Variants of an antibody Fv against Megamonas acylphosphatase

The target is acylphosphatase from Megamonas: MTDVKRYKAILTGRVQGVGLRFFTMENASKLGLTGWVKNMADGTVHLEVQGEDSVITEFVNIIKKGNFIINVETFDAEEIPVIEEEKAFIIRN

The starting Fv, numbered sequentially along each chain: VH: QVQLQESGPGLVKPSQTLSLTCSFSGFSLSSSDFAAGWIRQPSGKGLEWLAHIFGDDKTYYNPSLKSRLTISKDTSKNQVSLKITSVTAADTAVYFCAHFDGEKVSYGYWGQGTLVTVSS VL: DIQMTQSTSSLSASVGDRVTITCRASQSVGYLLNWYQQKPGKAVKLLIYYASHLHSGVPSRFSGSGSGTDYTLTISSLQQEDFATYFCQQAASVPPTFGQGTKLEIK

Predicted complex (target, then binder):
């Protein structure tokens, strides 16, 4: 029995214009996670991610490490209810 | 069409400061998503990343060279510049500027390069 | 620094051949691997980003694959215009680093 969880998160730092949304979508898809990621007008990135809790932990560590220009200063996450029919991880506009 | 063109001195004597300019056409340096970098290639050798600048003037440098490097931009002239202080023969290379695509995390458009020779 | 190794410095091939160029990183780069094409006197061109994604305008005969430390660029049917030098580049850490290049020459 898998322990499926869902989280919402707000990321701050150098997180927009540095490929974070595409990086997030690629890694989530390869890990079998579902959810979405969005740039916000205030310069933050918001995401929701769903899947097995241990895999989400791995995903969060990957996102925090980023690429050579991504700098995640804060990663504020909160557990939220699971969505039963979500099939993909997408970029929202 | 986005185009980049490097301009440099061709020949520089050891211990002098090397100054390079990259002129952009078809792209505004005042865009919030602007980013660019400098890469060099010594003859018969690989490419070496030097420096990177964002539209908000935040800069990143190759740690092995950062005390000698300064990257800057001039939005009124649509130019990015690189300075390398205290040059030696090891700084002889073709110097490229390139436009960075943050979504692809890659340099999508490059100039043709300008050769700089450091020689007495 | 993450070292990028292209073990083959030059390849000879004929038009129509299938060509594979390899790249190894000294540590995992997490798909943050780009491929570039360089011809003398011309601007360097981006071919592949994120290990396998084709850059806009790049012909479909080019493809990329790999994960972790090992990556490949494949040209499925070599064309006359594909004779060039090919570089891999990691974008995972500062400084981003390039392989030494693989020169593809006419046979």
């Amino acid at each position: 029995m898998t322990d499926v969880k869902r989280y919402k998160a707000i990321l701050t730092g150098r997180v927009q214009g540095v490929g974070l949304r595409f990086f997030t979508m690629e890694n989530a898809s390869k890990l079998g996670l579902t959810g979405w990621v969005k740039n916000m007008a205030d310069g933050t990135v918001h995401l929701e991610v769903q899947g097995e809790d241990s895999v989400i932990t791995e995903f969060v560590n990957i996102i925090k490490k980023g690429n050579f220009i991504i700098n995640v200063e804060t990663f504020d996450a909160e557990e939220i209810p699971v969505i039963e029919e979500e099939k993909a991880f997408i970029i929202r506009n | 069409q986005v185009q980049l063109q490097e301009s440099g001195p061709g020949l520089v004597k050891p211990s002098q400061t090397l100054s390079l300019t990259c002129s952009f056409s078809g792209f505004s340096l005042s865009s919030s998503d602007f980013a660019a970098g400098w890469i060099r290639q010594p003859s018969g050798k690989g490419l070496e990343w030097l420096a990177h600048i964002f539209g908000d003037d935040k800069t990143y440098y190759n740690p092995s060279l950062k005390s000698r490097l300064t990257i800057s931009k001039d939005t009124s002239k649509n130019q990015v510049s690189l300075k390398i202080t205290s040059v030696t023969a090891a700084d002889t290379a073709v110097y490229f500027c390139a436009h960075f695509d943050g979504e692809k995390v890659s340099y999508g458009y490059w100039g043709q390069g300008t050769l700089v020779t450091v020689s007495s | 620094d993450i070292q990028m190794t292209q073990s083959t410095s030059s390849l000879s091939a004929s038009v129509g051949d299938r060509v594979t160029i390899t790249c190894r990183a000294s540590q995992s780069v997490g798909y943050l691997l780009n491929w570039y094409q360089q011809k003398p006197g011309k601007a360097v061109k981006l071919l592949i980003y994120y290990a396998s994604h084709l850059h806009s305008g790049v012909p479909s005969r080019f493809s990329g694959s790999g994960s972790g430390t090992d990556y490949t660029l494949t040209i499925s049917s070599l064309q006359q215009e594909d004779f060039a030098t090919y570089f891999c580049q990691q974008a995972a850490s500062v400084p981003p680093t390039f392989g030494q290049g693989t020169k593809l020459e006419i046979k």

Nothing here is measured: all structures and effects on binding are a model's predictions.

Problem: The template, meaning the best design so far, is at first the starting Fv. Its VH V105 rests against target N67 and F68. Is the VH V105N mutant predicted to be the better binder?

Solution: No, it is predicted to be comparable, and the template stays. The asparagine only grazes target N67, F68 and I69, which suggests that the valine's packing adds little.

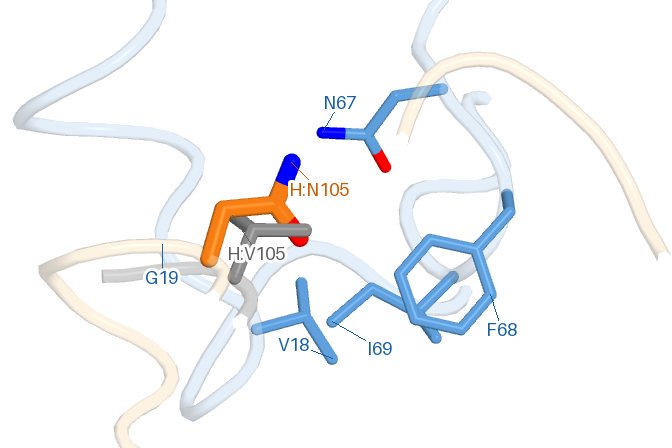
VH V105N, with the old side chain in gray, the new one in orange, and target V18, G19, N67, F68 and I69 in blue. In every panel, a dashed line is a polar contact in that particular model; only those that persist from model to model count as bonds in the text.

Problem: VH G55 has no stable contact with the target, while VL L32 lies against target F23 and N67. Does a mutant with VH G55W and VL L32N bind more tightly in the model?

Solution: Yes, it is predicted to bind more tightly and becomes the template. The tryptophan brushes target R14 and Q16, and the asparagine brushes target F23, G66 and N67. Such light contacts do not explain the gain, and neither change can be credited alone.

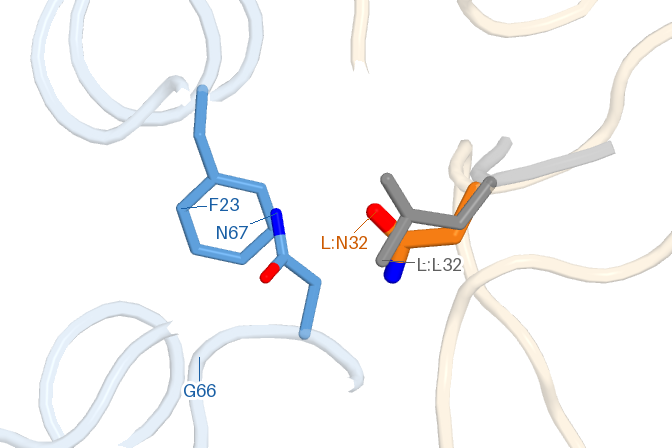
VL L32N with target F23, G66 and N67.

Problem: VH A35 makes no lasting contact with the target. How does the VH A35Q mutant compare with the template in predicted affinity?

Solution: It outperforms the template in the model and is carried forward. The glutamine just reaches target G17, V18 and I69. VH H52 and Y60 now pack against target F68, and VH W55 against target V18. Meanwhile VH G102 loses its backbone hydrogen bond to target G19, VH E103 its salt bridge to target R21, and VH V105 its packing with target F68. The longer side chain may fill a gap and settle the target loops against CDR-H2.

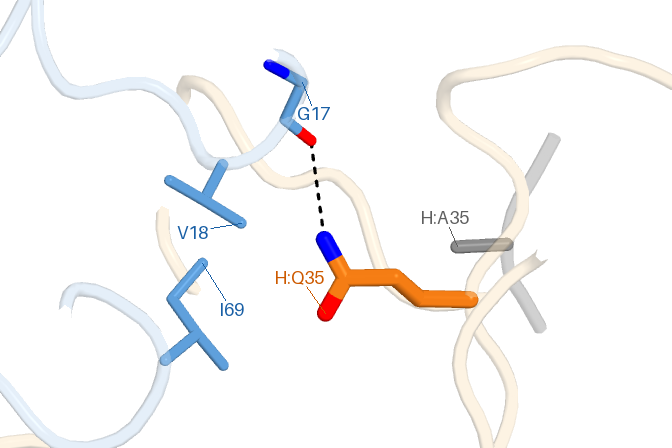
VH A35Q with target G17, V18 and I69.

Problem: VH Y60 now sits against target F68. Is VH Y60W expected to help or hurt?

Solution: It hurts predicted binding, so the tyrosine stays. The tryptophan finds no steady partner, VH H52 leaves target F68, and VH W55 leaves target V18, although VH G102 and V105 regain their earlier contacts. The larger ring probably fits poorly beside target F68.

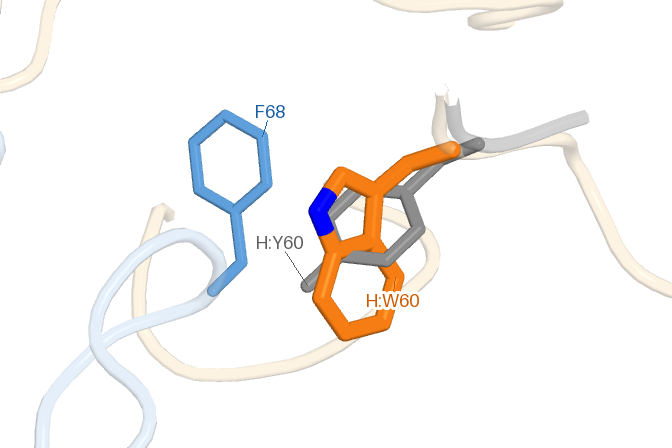
VH Y60W with target F68.

Problem: VH H52 also leans on target F68. Which is predicted to bind more tightly, the VH H52S mutant or the template?

Solution: The template, by a wide margin. Serine makes no stable target contact, and packing by VH W55 and Y60 disappears too. Some CDR-H3 contacts return without making up the loss. The histidine ring seems to support the way CDR-H2 meets the target, a job for which serine is probably too small.

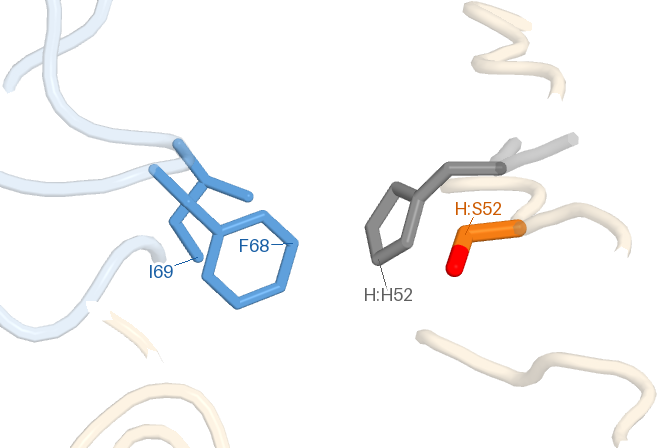
VH H52S with target F68 and I69.

Problem: VH K58 lies along target R14, and VL P96 against target F68. Is a mutant with VH K58Y and VL P96Y predicted to be the better binder?

Solution: No, it is predicted to be far worse, and both changes are dropped. VH Y58 only skims target R14, and VL Y96 target I69. The binding pose shifts, and VH H52 and F100 lose their packing with target F68, although VH Y60 gains a hydrogen bond to its backbone. A tyrosine in place of compact proline may crowd the space for target F68, but the two changes are not tested apart.

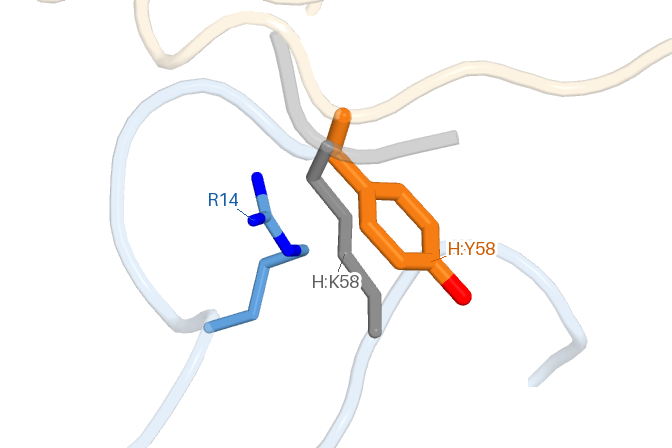
VH K58Y with target R14.

Problem: VL N32 lightly touches target F23, G66 and N67. Is the VL N32T mutant computed to bind more tightly than the template?

Solution: No, about as tightly in the model, so the asparagine remains. Threonine grazes target F23 and N67, and VH Q35 gains packing against target I69. Either small polar side chain appears acceptable here.

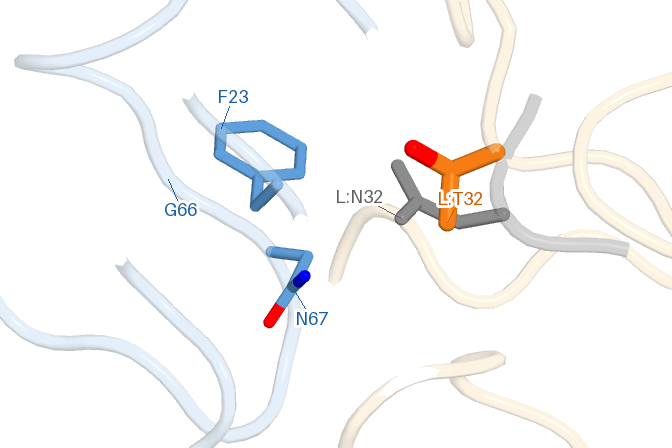
VL N32T with target F23, G66 and N67.

Problem: VL Y31 packs against K30 on a target helix. How does the predicted affinity of the VL Y31K mutant compare with the template's?

Solution: It falls short, and the change is not kept. The new lysine puts a positive charge near target K30. Repulsion, where a neutral ring could lie along the target side chain, likely outweighs the contacts gained by VH G102, VH E103 and VL H53.

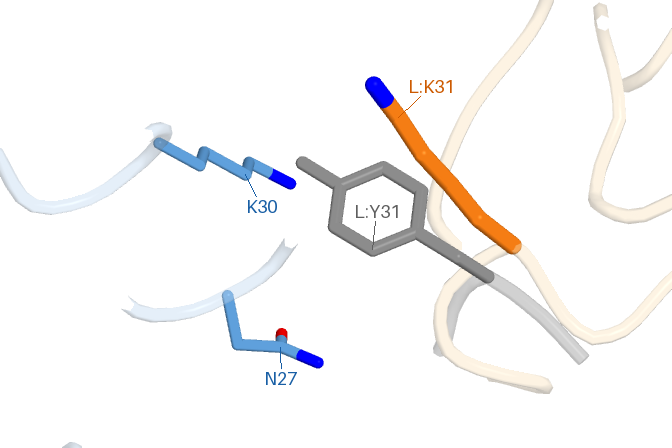
VL Y31K with target N27 and K30.

Problem: The backbone of VL A92 forms a hydrogen bond with the backbone of target F68. Does VL A92S help or hurt in the model?

Solution: Neither, and the template stands. Serine keeps the same bond, as one might expect when only main-chain atoms are involved. The salt bridge from VH E103 to target R21 returns with no clear benefit.

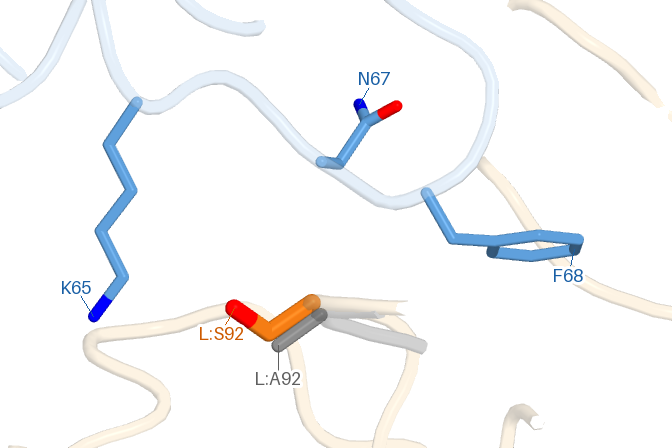
VL A92S with target K65, N67 and F68.

Problem: VH F54 rests on target I69. Between the VH F54R mutant and the template, which is expected to bind more tightly?

Solution: The template, by far. The arginine ends up near the like charge of target R14, and VH D56 loses its salbridge-forming contact with that residue. VH H52 and W55 also lose packing, while VH Y60 and V105 gain some. Charge repulsion and the loss of a hydrophobic partner for target I69 probably both contribute.

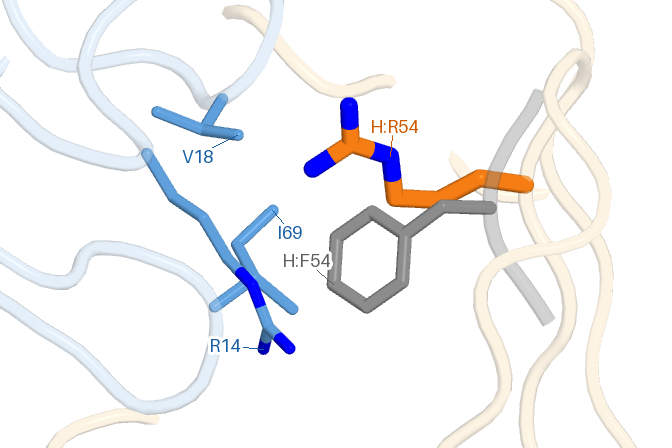
VH F54R with target R14, V18 and I69.

Problem: VH F100 packs against target F68 and I69, and VL N32 brushes target F23, G66 and N67. Is a mutant with VH F100V and VL N32I predicted to be the better binder?

Solution: No, it is predicted to be worse and is set aside. The isoleucine packs against target F23 and N67, but the valine scarcely reaches target I69 and misses F68. Losing the aromatic ring is a plausible cause, though the isoleucine may share the blame.

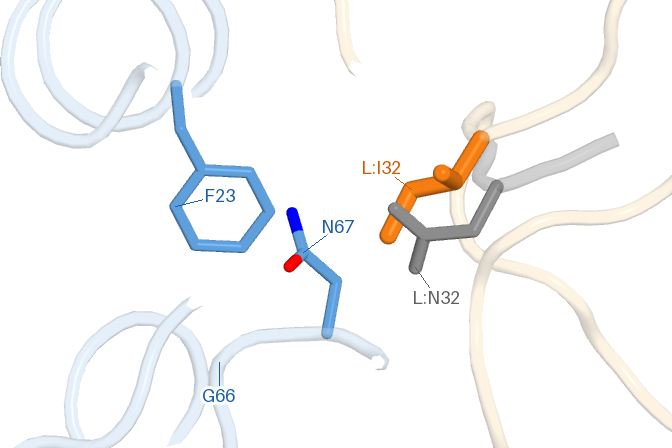
VL N32I with target F23, G66 and N67.

Problem: VH Q35 is in light contact with target G17, V18 and I69. Does the model have the VH Q35G mutant binding more tightly than the template?

Solution: No, predicted binding is much weaker, so the glutamine stays. Glycine holds no steady target contact, VH H52 comes off target F68, and VH W55 comes off target G17 and V18. With alanine also inferior, the glutamine's length may matter through the way it organizes its neighbors.

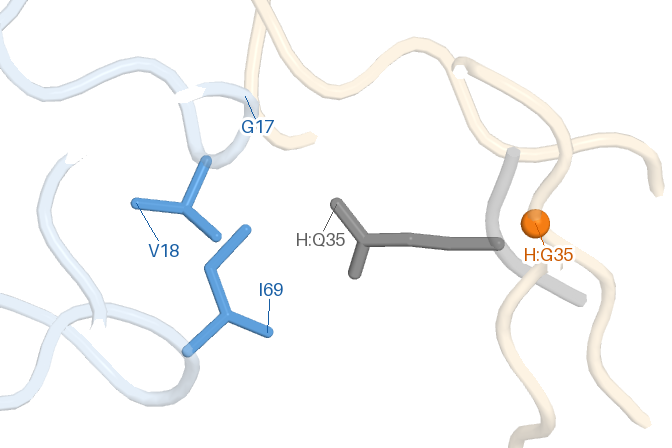
VH Q35G with target G17, V18 and I69.

Problem: VL A91 and A92 both make backbone hydrogen bonds with target F68, and VL A91 also packs against it. Are VL A91V and VL A92Q together expected to help or hurt?

Solution: They help predicted binding, and the mutant becomes the template. Both backbone bonds persist, the valine packs against target F68, and the glutamine adds a hydrogen bond to the backbone of target G66. VL N32 gains a hydrogen bond to target N67 as VH V105 stops packing there. A fuller grip on this loop is the likely reason, with the share of each change unknown.

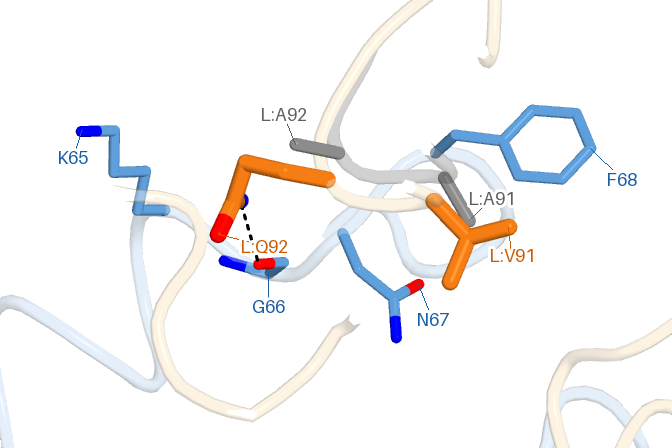
VL A91V and A92Q with target K65, G66, N67 and F68.

Problem: VH F100 lies against target F68 and I69, while VL V91 packs against target F68 and bonds to its backbone. Which is predicted to bind more tightly, a mutant with VH F100W and VL V91T or the template?

Solution: Neither; they look equivalent in the model, and the template is unchanged. Both new residues keep the old contacts, with small adjustments elsewhere. Tryptophan is still aromatic and threonine is shaped like valine, which may explain the tolerance, although opposing effects could also cancel.

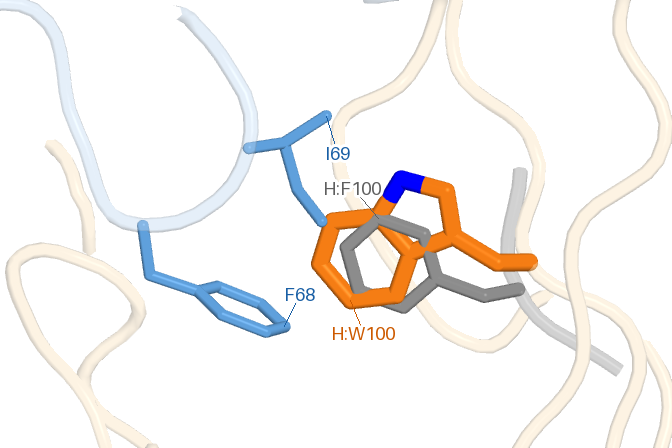
VH F100W with target F68 and I69.

Problem: VH G102 only skims target G17, V18, G19 and I69. How does the VH G102P mutant compare with the template in computed affinity?

Solution: It outperforms the template in the prediction and replaces it. Proline packs against target V18. VH D33 now packs against target G17, VH Q35 hydrogen-bonds to that residue's backbone, and VL Y50 hydrogen-bonds to target N27, while VH V105 loses its packing with target I69. The ring probably adds nonpolar surface and stiffens CDR-H3 in a suitable shape.

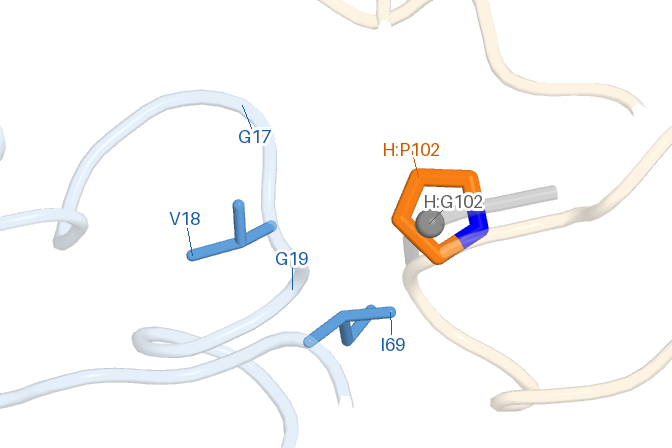
VH G102P with target G17, V18, G19 and I69.

The best design overall carries VH A35Q, G55W and G102P with VL L32N, A91V and A92Q. It has a confidently modelled interface and is predicted to bind far better than the start: VH: QVQLQESGPGLVKPSQTLSLTCSFSGFSLSSSDFQAGWIRQPSGKGLEWLAHIFWDDKTYYNPSLKSRLTISKDTSKNQVSLKITSVTAADTAVYFCAHFDPEKVSYGYWGQGTLVTVSS VL: DIQMTQSTSSLSASVGDRVTITCRASQSVGYNLNWYQQKPGKAVKLLIYYASHLHSGVPSRFSGSGSGTDYTLTISSLQQEDFATYFCQQVQSVPPTFGQGTKLEIK

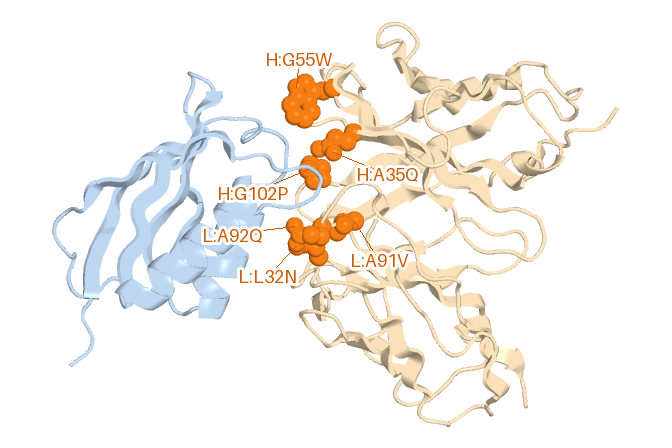
The final complex, with the target in pale blue, the binder in pale orange and the side chains that differ from the start as orange spheres.

The predictions favor a binder that encloses target F68 and I69. That calls for rings at VH H52 and F54, an aromatic residue at VH 100, and compact side chains at VL V91, V94 and P96. The same target loop takes backbone hydrogen bonds from VL 91 and 92, and polar contacts from VL Q92 and N32. At target G17 and V18, the favored design offers a long polar glutamine at VH 35, proline at VH 102 and tryptophan at VH 55. VH D56 pairs with target R14, while the rings of VL Y31, Y50 and H53 cover the target helix from F23 to K30.

The predictions disfavor a new positive charge at VH 54 or VL 31, next to target R14 and K30, as well as tiny side chains at VH 35 or 52 and tryptophan at VH 60. Bulk at VL 96 and a small residue at VH 100 also look risky, though each is seen only alongside another change.